User: The target is an ankyrin repeat domain-containing protein from Weeksellaceae: MKKLFSASFILLLLATISAQEITSEIKMMFKNDDITNFKKIISPEMINKCYSIENSSYSLLALSIKMDRPKIFNKLIEEKANLHLICDDKSPLMYAAKYGNADFTQKLLEKGVDKNQKSAKGNTALYYANKYSHSEIIKMLQ

The starting nanobody, numbered sequentially along its chain, is: QVQLVESGGGLVQAGGSLRLSCAASGSISDFNRIGWYRQAPGKQRELVAAISGSGRINYADSVKGRFTLSRDNAKNTVYLQMNSLKPEDTAVYYCNVEAWRPYWGQGTQVTVSS

Here is the predicted structure of the unmutated complex.
Amino acid sequence: MKKLFSASFILLLLATISAQEITSEIKMMFKNDDITNFKKIISPEMINKCYSIENSSYSLLALSIKMDRPKIFNKLIEEKANLHLICDDKSPLMYAAKYGNADFTQKLLEKGVDKNQKSAKGNTALYYANKYSHSEIIKMLQ
Amino acid sequence: QVQLVESGGGLVQAGGSLRLSCAASGSISDFNRIGWYRQAPGKQRELVAAISGSGRINYADSVKGRFTLSRDNAKNTVYLQMNSLKPEDTAVYYCNVEAWRPYWGQGTQVTVSS
């Protein structure tokens, strides 16, 4: 009885945390940094969801950083997106450090993000800046 | 699926120049970055230069002013012009495309003799 209970509980937890598959409409908006249409569809329940793409999962904020989409990034900051949300492995700051985006890194730091937050693998944003040799970001995160 | 064809590596004397090319094929229309990384023996792979989907270009500090990244959209090709080469530029240079996932070339050897 307790073993069956544990299996059912695990299945319910997985269902409640599974990422939503990203729609083609949202992908196209991100491809083009399409703030005009993005503004029309953005809602409070979308801002902090996890979206599935190619066996990975991202928040909208993390995806805007990964794809270097400044218009969508700024809109999500205005909408008070969770700056620490980890959907798969990395926070928004960790993606900015990985991809060497000094402007997004600076903007996140100005918003007071915890630069010591750890990824699912136990790594900080500074670790990713060092791994990918982004010297400007290393200085910002030290 | 993206296929990357690198060319232009080789042996050169210090102070010389090389031009690396990376021709991308397949479904590159949704990429978010393209550029070059390098790896010297016993070292981590490091960024050399990359251009993002927004047109932002990042250069490693060690190559600024000597290397120039450019792109020919009609040929779907990225170039790395490497001038004033130094022995410390010796490495395998990798083309990288970040679409929804990363794609890597097989690498091309650049050797700068003193």

All structures and outcomes here are computed predictions, not measurements.

Round one swaps the binder's asparagine 32 to leucine and arginine 56 to glutamate. Asn32, in CDR1, rests against target Met67. Arg56, in CDR2, forms a salt bridge with target Asp68, hydrogen bonds to Gly100's backbone and touches Asn101. Which way does this push binding?

Model: Sharply downward, in the prediction, with no reliable pose. Glutamate probably turns the attraction to target Asp68 into repulsion, though the leucine may also contribute.

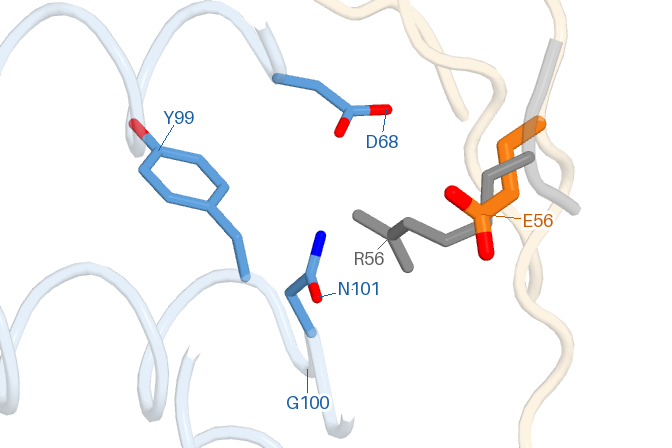
Arginine 56 to glutamate near target Asp68, Gly100 and Asn101, with the old side chain gray, the new one orange and target residues blue. Each close-up shows one of several predicted models, with close polar atoms joined by dashes; the text follows the consensus of the predictions, so the two can differ.

User: Round two pairs arginine 56 to glutamate with arginine 33 to leucine. Arg33, in CDR1, lies against target Tyr99 and hydrogen bonds to its backbone. Does the modelled complex tighten or loosen?

Model: It loosens greatly. Leu33 still meets target Tyr99 but cannot make that bond, and Glu56 finds no lasting partner. The binder shifts, gaining contacts with target Lys66 and Leu63 that apparently cannot replace the arginines' polar bonds.

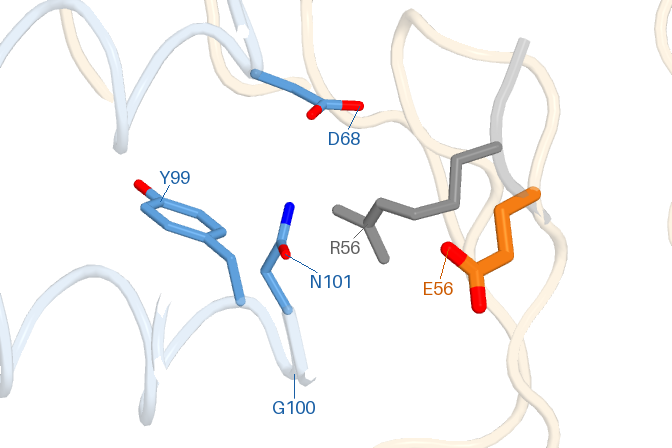
Arginine 56 to glutamate beside target Asp68, Tyr99, Gly100 and Asn101.

User: Round three swaps arginine 56 to leucine and tryptophan 100 to glutamate. Trp100, in CDR3, sits against target Lys27, Ile53, Glu54 and Met67. Is this worth synthesizing for tighter binding?

Model: No, it is predicted to bind far worse, and its placement is uncertain. Leucine cannot form a salt bridge, while glutamate brings negative charge to a partly greasy patch beside target Glu54. Either could be responsible.

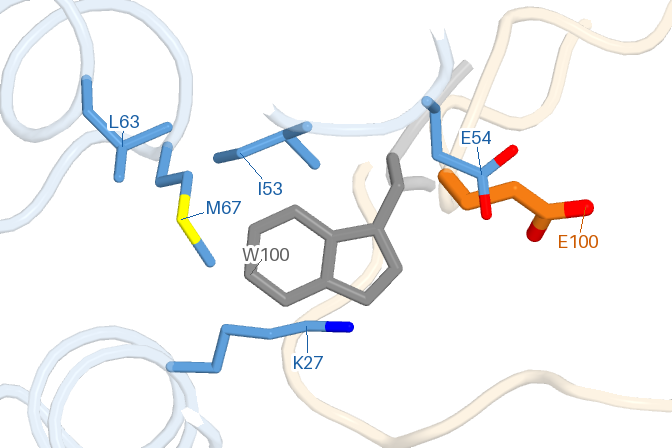
Tryptophan 100 to glutamate, overlaid on the earlier pose, near target Lys27, Ile53, Glu54 and Met67.

User: Round four swaps serine 29 to glutamate, arginine 56 to glutamine and arginine 101 to tyrosine. Ser29, in CDR1, has no stable contact, and Arg101, in CDR3, only grazes target Glu54. How well does this bind?

Model: Probably much less well than the current lead, still the starting design. Glu29 and Gln56 hold nothing consistently, Tyr101 grazes target Glu54, and Trp100 loses its contact there. Ser54 gains a backbone bond to target Asp68, but losing Arg56's interactions likely matters more.

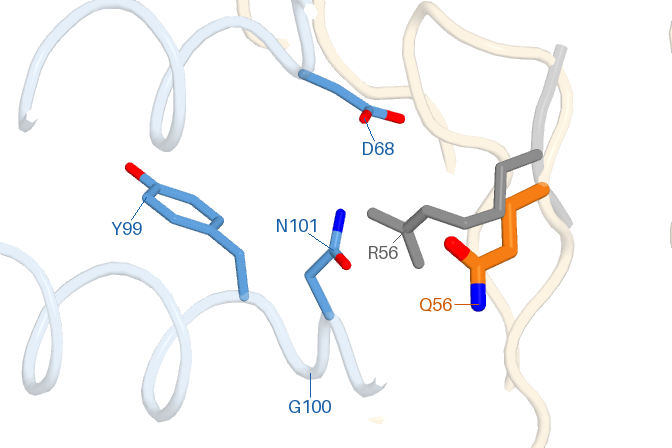
Arginine 56 to glutamine near target Asp68, Gly100 and Asn101.

User: Round five swaps serine 52 to aspartate, arginine 56 to glycine and arginine 101 to leucine. Ser52, in CDR2, touches and hydrogen bonds to target Asp68. Weaker or stronger?

Model: Much weaker, by prediction, with no dependable docking. Target Asp68 would lose its positive partner and gain a negative neighbor, a plausible cause.

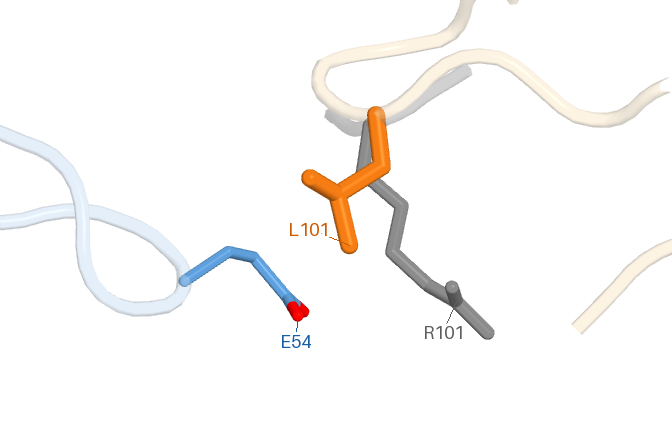
Arginine 101 to leucine, overlaid on the earlier pose, beside target Glu54.

User: Round six swaps aspartate 30 to tyrosine and asparagine 58 to threonine. Asp30, in CDR1, contacts target Lys31, and Asn58, in CDR2, hydrogen bonds to the backbone of target Gly100. Which way does binding move?

Model: Predicted binding goes down. Tyr30 only brushes target Lys31, and Thr58 loses the bond, perhaps being too short. Trp100 gains target Leu63, but Asn32 loses Met67 and Arg33 its bond to Tyr99. Removing a negative charge beside lysine may also hurt.

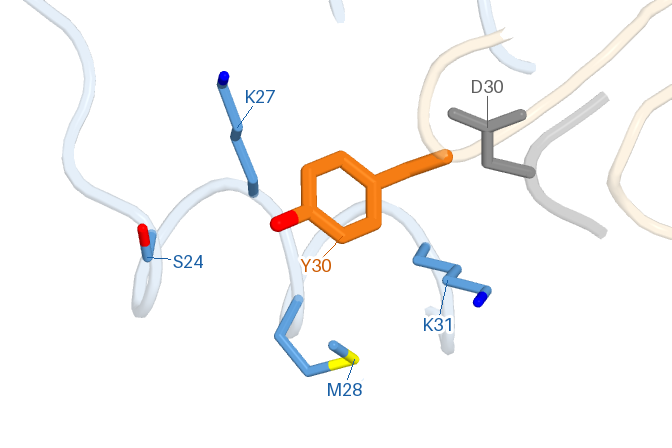
Aspartate 30 to tyrosine near target Lys27, Met28 and Lys31.

User: Round seven swaps the non-contacting serine 29 to phenylalanine, and tryptophan 100, on the patch around target Ile53, to isoleucine. Is the modelled complex tighter or looser?

Model: Far looser, with no trustworthy pose. Isoleucine is hydrophobic but may lack the broad face needed to cover that patch. The bulky Phe29 could also interfere.

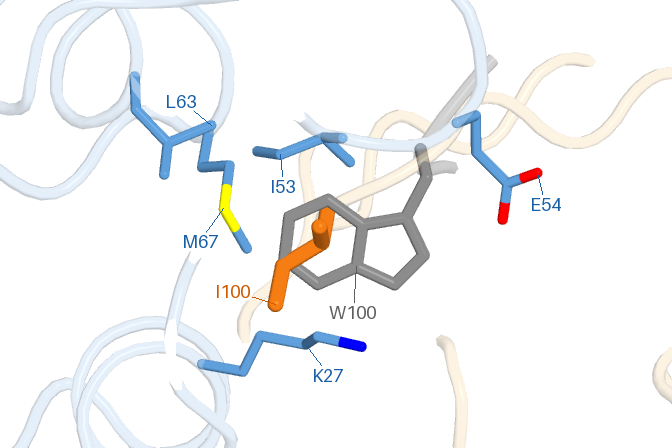
Tryptophan 100 to isoleucine among target Lys27, Ile53, Glu54, Leu63 and Met67.

User: Round eight swaps aspartate 30 to arginine, phenylalanine 31 to leucine and serine 54 to lysine. Asp30 touches target Lys31, Phe31 in CDR1 has no regular partner, and Ser54 in CDR2 hydrogen bonds to target Asp68. Is it worth making?

Model: No, binding is expected to be far worse, and no clear pose emerges. Arg30 may repel target Lys31, and lysine, despite its charge, may be too long to replace serine beside Asp68.

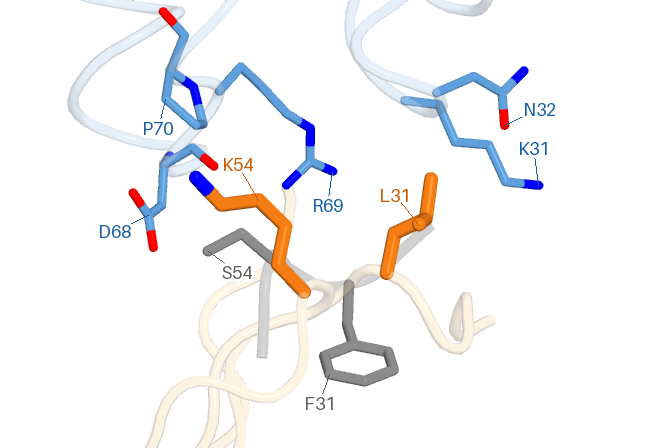
Serine 54 to lysine and phenylalanine 31 to leucine, overlaid on the earlier pose, near target Lys31, Asp68 and Arg69.

User: Round nine swaps asparagine 32 to glutamate and serine 52 to arginine, residues that touch target Met67 and Asp68 respectively. How well does it bind afterward?

Model: Probably far less well, with its position unresolved. Arginine may crowd the space by target Asp68, and a charged glutamate seems a poor partner for Met67.

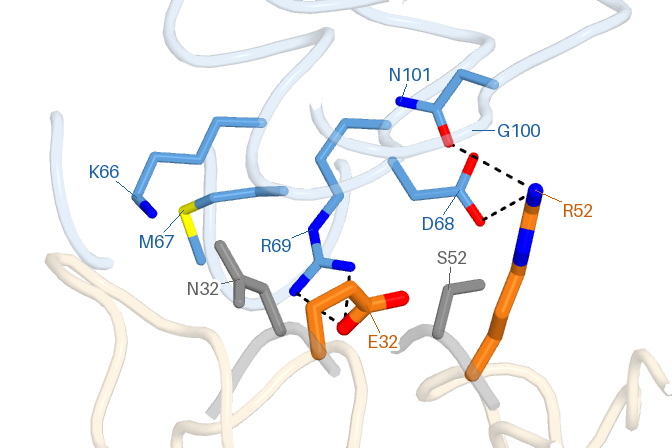
Serine 52 to arginine and asparagine 32 to glutamate near target Lys66, Met67 and Asp68.

User: Round ten swaps the non-contacting phenylalanine 31 to isoleucine, and serine 54, bonded to target Asp68, to aspartate. Stronger or weaker?

Model: Much weaker in the model, again without a convincing pose. Asp54 likely repels target Asp68. Phe31 might also support the loop's shape, but it is never swapped alone.

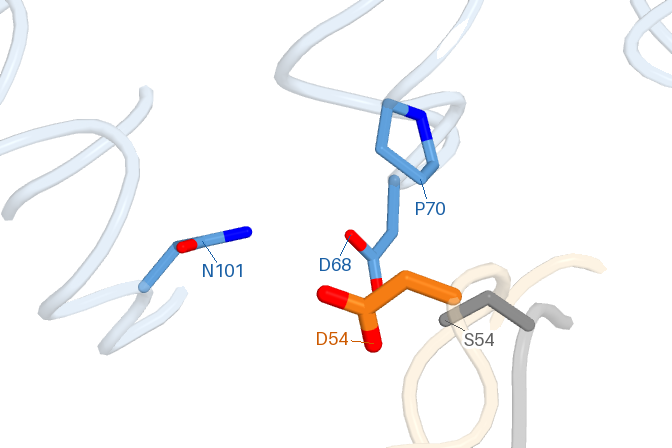
Serine 54 to aspartate, overlaid on the earlier pose, near target Asp68, Pro70 and Asn101.

User: Round eleven swaps arginine 33 to valine and arginine 56 to glycine, which bond to target Tyr99 and to Asp68 and Gly100 respectively. In which direction does binding go?

Model: Steeply downward, according to the prediction, and no pose is credible. Neither replacement has a side chain that can hydrogen bond, so two anchors probably go at once.

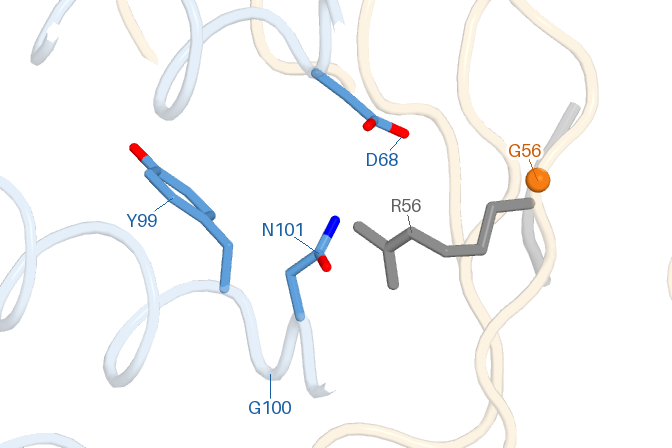
Arginine 56 to glycine near target Asp68, Tyr99, Gly100 and Asn101.

User: Round twelve swaps glycine 53 to isoleucine and tryptophan 100 to phenylalanine. Gly53, in CDR2, skims target Arg69, while Trp100 covers Lys27, Ile53, Glu54 and Met67. Does the modelled complex tighten or loosen?

Model: It tightens, and this becomes the current lead. Phe100 keeps all those contacts and adds target Leu63, while the binder's Ile53 lightly touches Lys31, Met67 and Arg69. The smaller aromatic ring may seat better, though either swap could supply the gain.

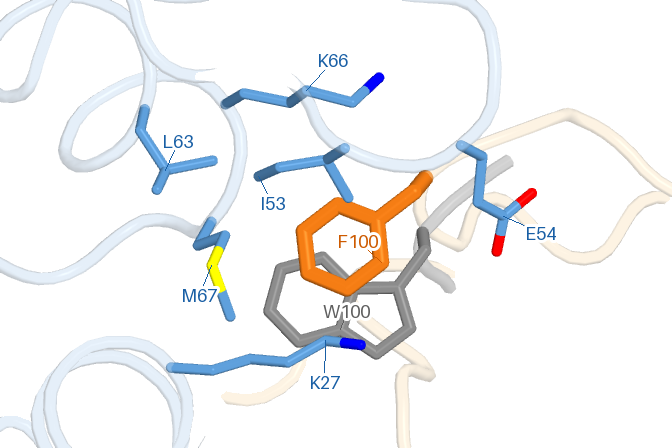
Tryptophan 100 to phenylalanine among target Lys27, Ile53, Glu54, Leu63 and Met67.

User: Round thirteen swaps the current lead's arginine 33 to tyrosine, isoleucine 53 to glutamate and arginine 56 to isoleucine. Arg33 rests on target Tyr99, Ile53 skims Lys31, Met67 and Arg69, and Arg56 bonds to Asp68, Tyr99 and Gly100. Is this worth synthesizing?

Model: No, it is predicted to bind far worse and has no settled pose, so the current lead stays. Removing both arginines while adding an acid probably suits the region around target Asp68 poorly.

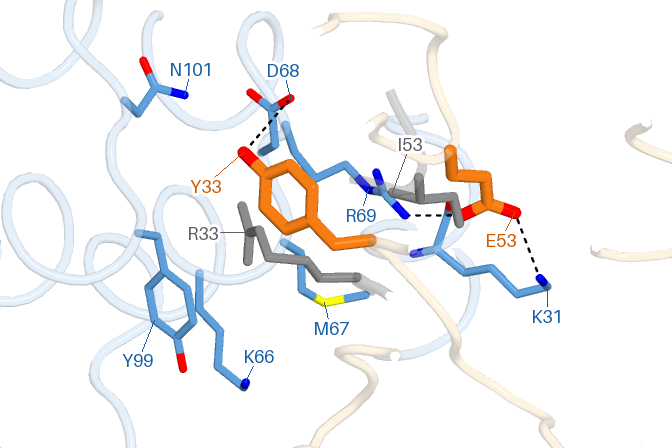
Arginine 33 to tyrosine and isoleucine 53 to glutamate near target Met67, Asp68, Arg69 and Tyr99.

User: Round fourteen swaps asparagine 32 to phenylalanine, isoleucine 34 to methionine and proline 102 to serine. Asn32 touches target Met67, while Ile34 in CDR1 and Pro102 in CDR3 have no sustained contact. How well does this bind?

Model: Probably better, and all three swaps join the current lead. Phe32 lies against both target Lys66 and Met67, while Met34 and Ser102 stay off the target. The binder's Glu98 loses its salt bridge to Lys66 and hydrogen bond to Tyr99. Aromatic packing may outweigh that loss, though the other swaps could help indirectly.

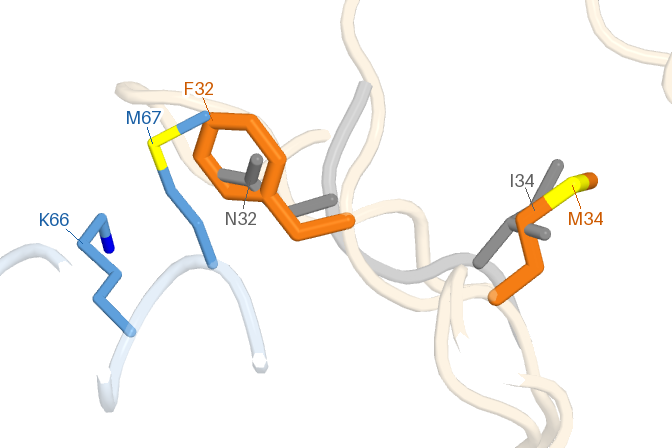
Asparagine 32 to phenylalanine and isoleucine 34 to methionine, shown with target Lys66 and Met67.

User: Round fifteen swaps serine 52 to glycine and isoleucine 53 to tyrosine. Ser52 hydrogen bonds to target Asp68, and Ile53 now brushes Met67, Asp68 and Arg69. Weaker or stronger?

Model: Stronger, by prediction, so both are kept. Gly52 only grazes target Asp68, but Tyr53 bonds to it through its backbone and leans on Arg69. The backbones of Ser29 and Phe31 gain bonds to Arg69, and Arg33 trades Tyr99's backbone for Ile65's. Tyr37 loses target Tyr132, and Ser54 loses a bond to Asp68's backbone. Glycine may give the loop room to settle as the ring meets arginine.

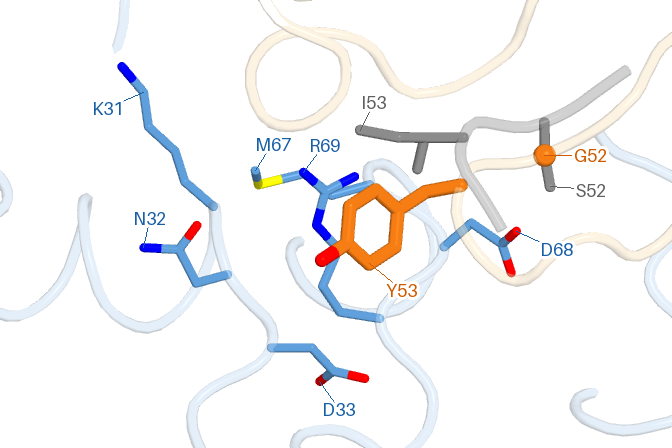
Isoleucine 53 to tyrosine and serine 52 to glycine near target Met67, Asp68 and Arg69.

User: Which design is best overall, and what does this target want?

Model: The best is the lead after round fifteen, predicted to bind far better than the start, with a confidently modelled interface: QVQLVESGGGLVQAGGSLRLSCAASGSISDFFRMGWYRQAPGKQRELVAAIGYSGRINYADSVKGRFTLSRDNAKNTVYLQMNSLKPEDTAVYYCNVEAFRSYWGQGTQVTVSS

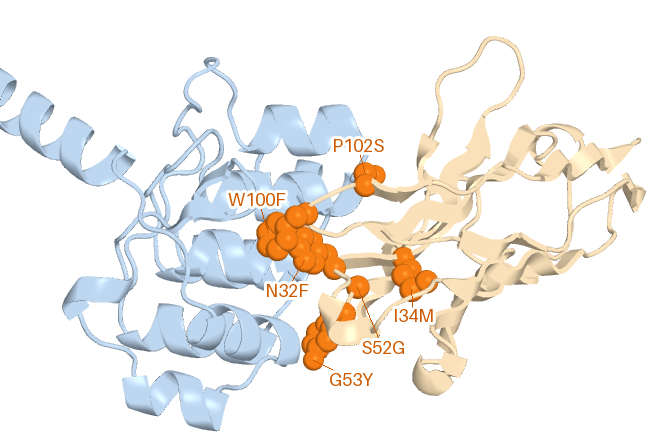
The whole final complex, with the target pale blue, the binder pale orange and side chains that differ from the start as orange spheres.

The predictions favor aromatic rings at three binder positions: Phe100 against target Ile53, Glu54, Tyr58, Leu63 and Lys66; Phe32 against Lys66 and Met67; and Tyr53 against Arg69, with tiny Gly52 beside it.

They also favor keeping the binder's polar anchors. Arg33 rests on target Tyr99 and bonds to the backbones of Ile65 and Lys66. Arg56 now forms its salt bridge with Asp103 rather than Asp68. Asp30 pairs with Lys31, Ser54 bonds to Asp68, Asn58 to Gly100's backbone, and framework Asp61 to Ser135.

They disfavor replacing either arginine, placing acids near target Asp68, putting long charged side chains at binder positions 52 or 54, and giving up the ring at 100. Every round combines swaps, so each single-position preference remains an inference.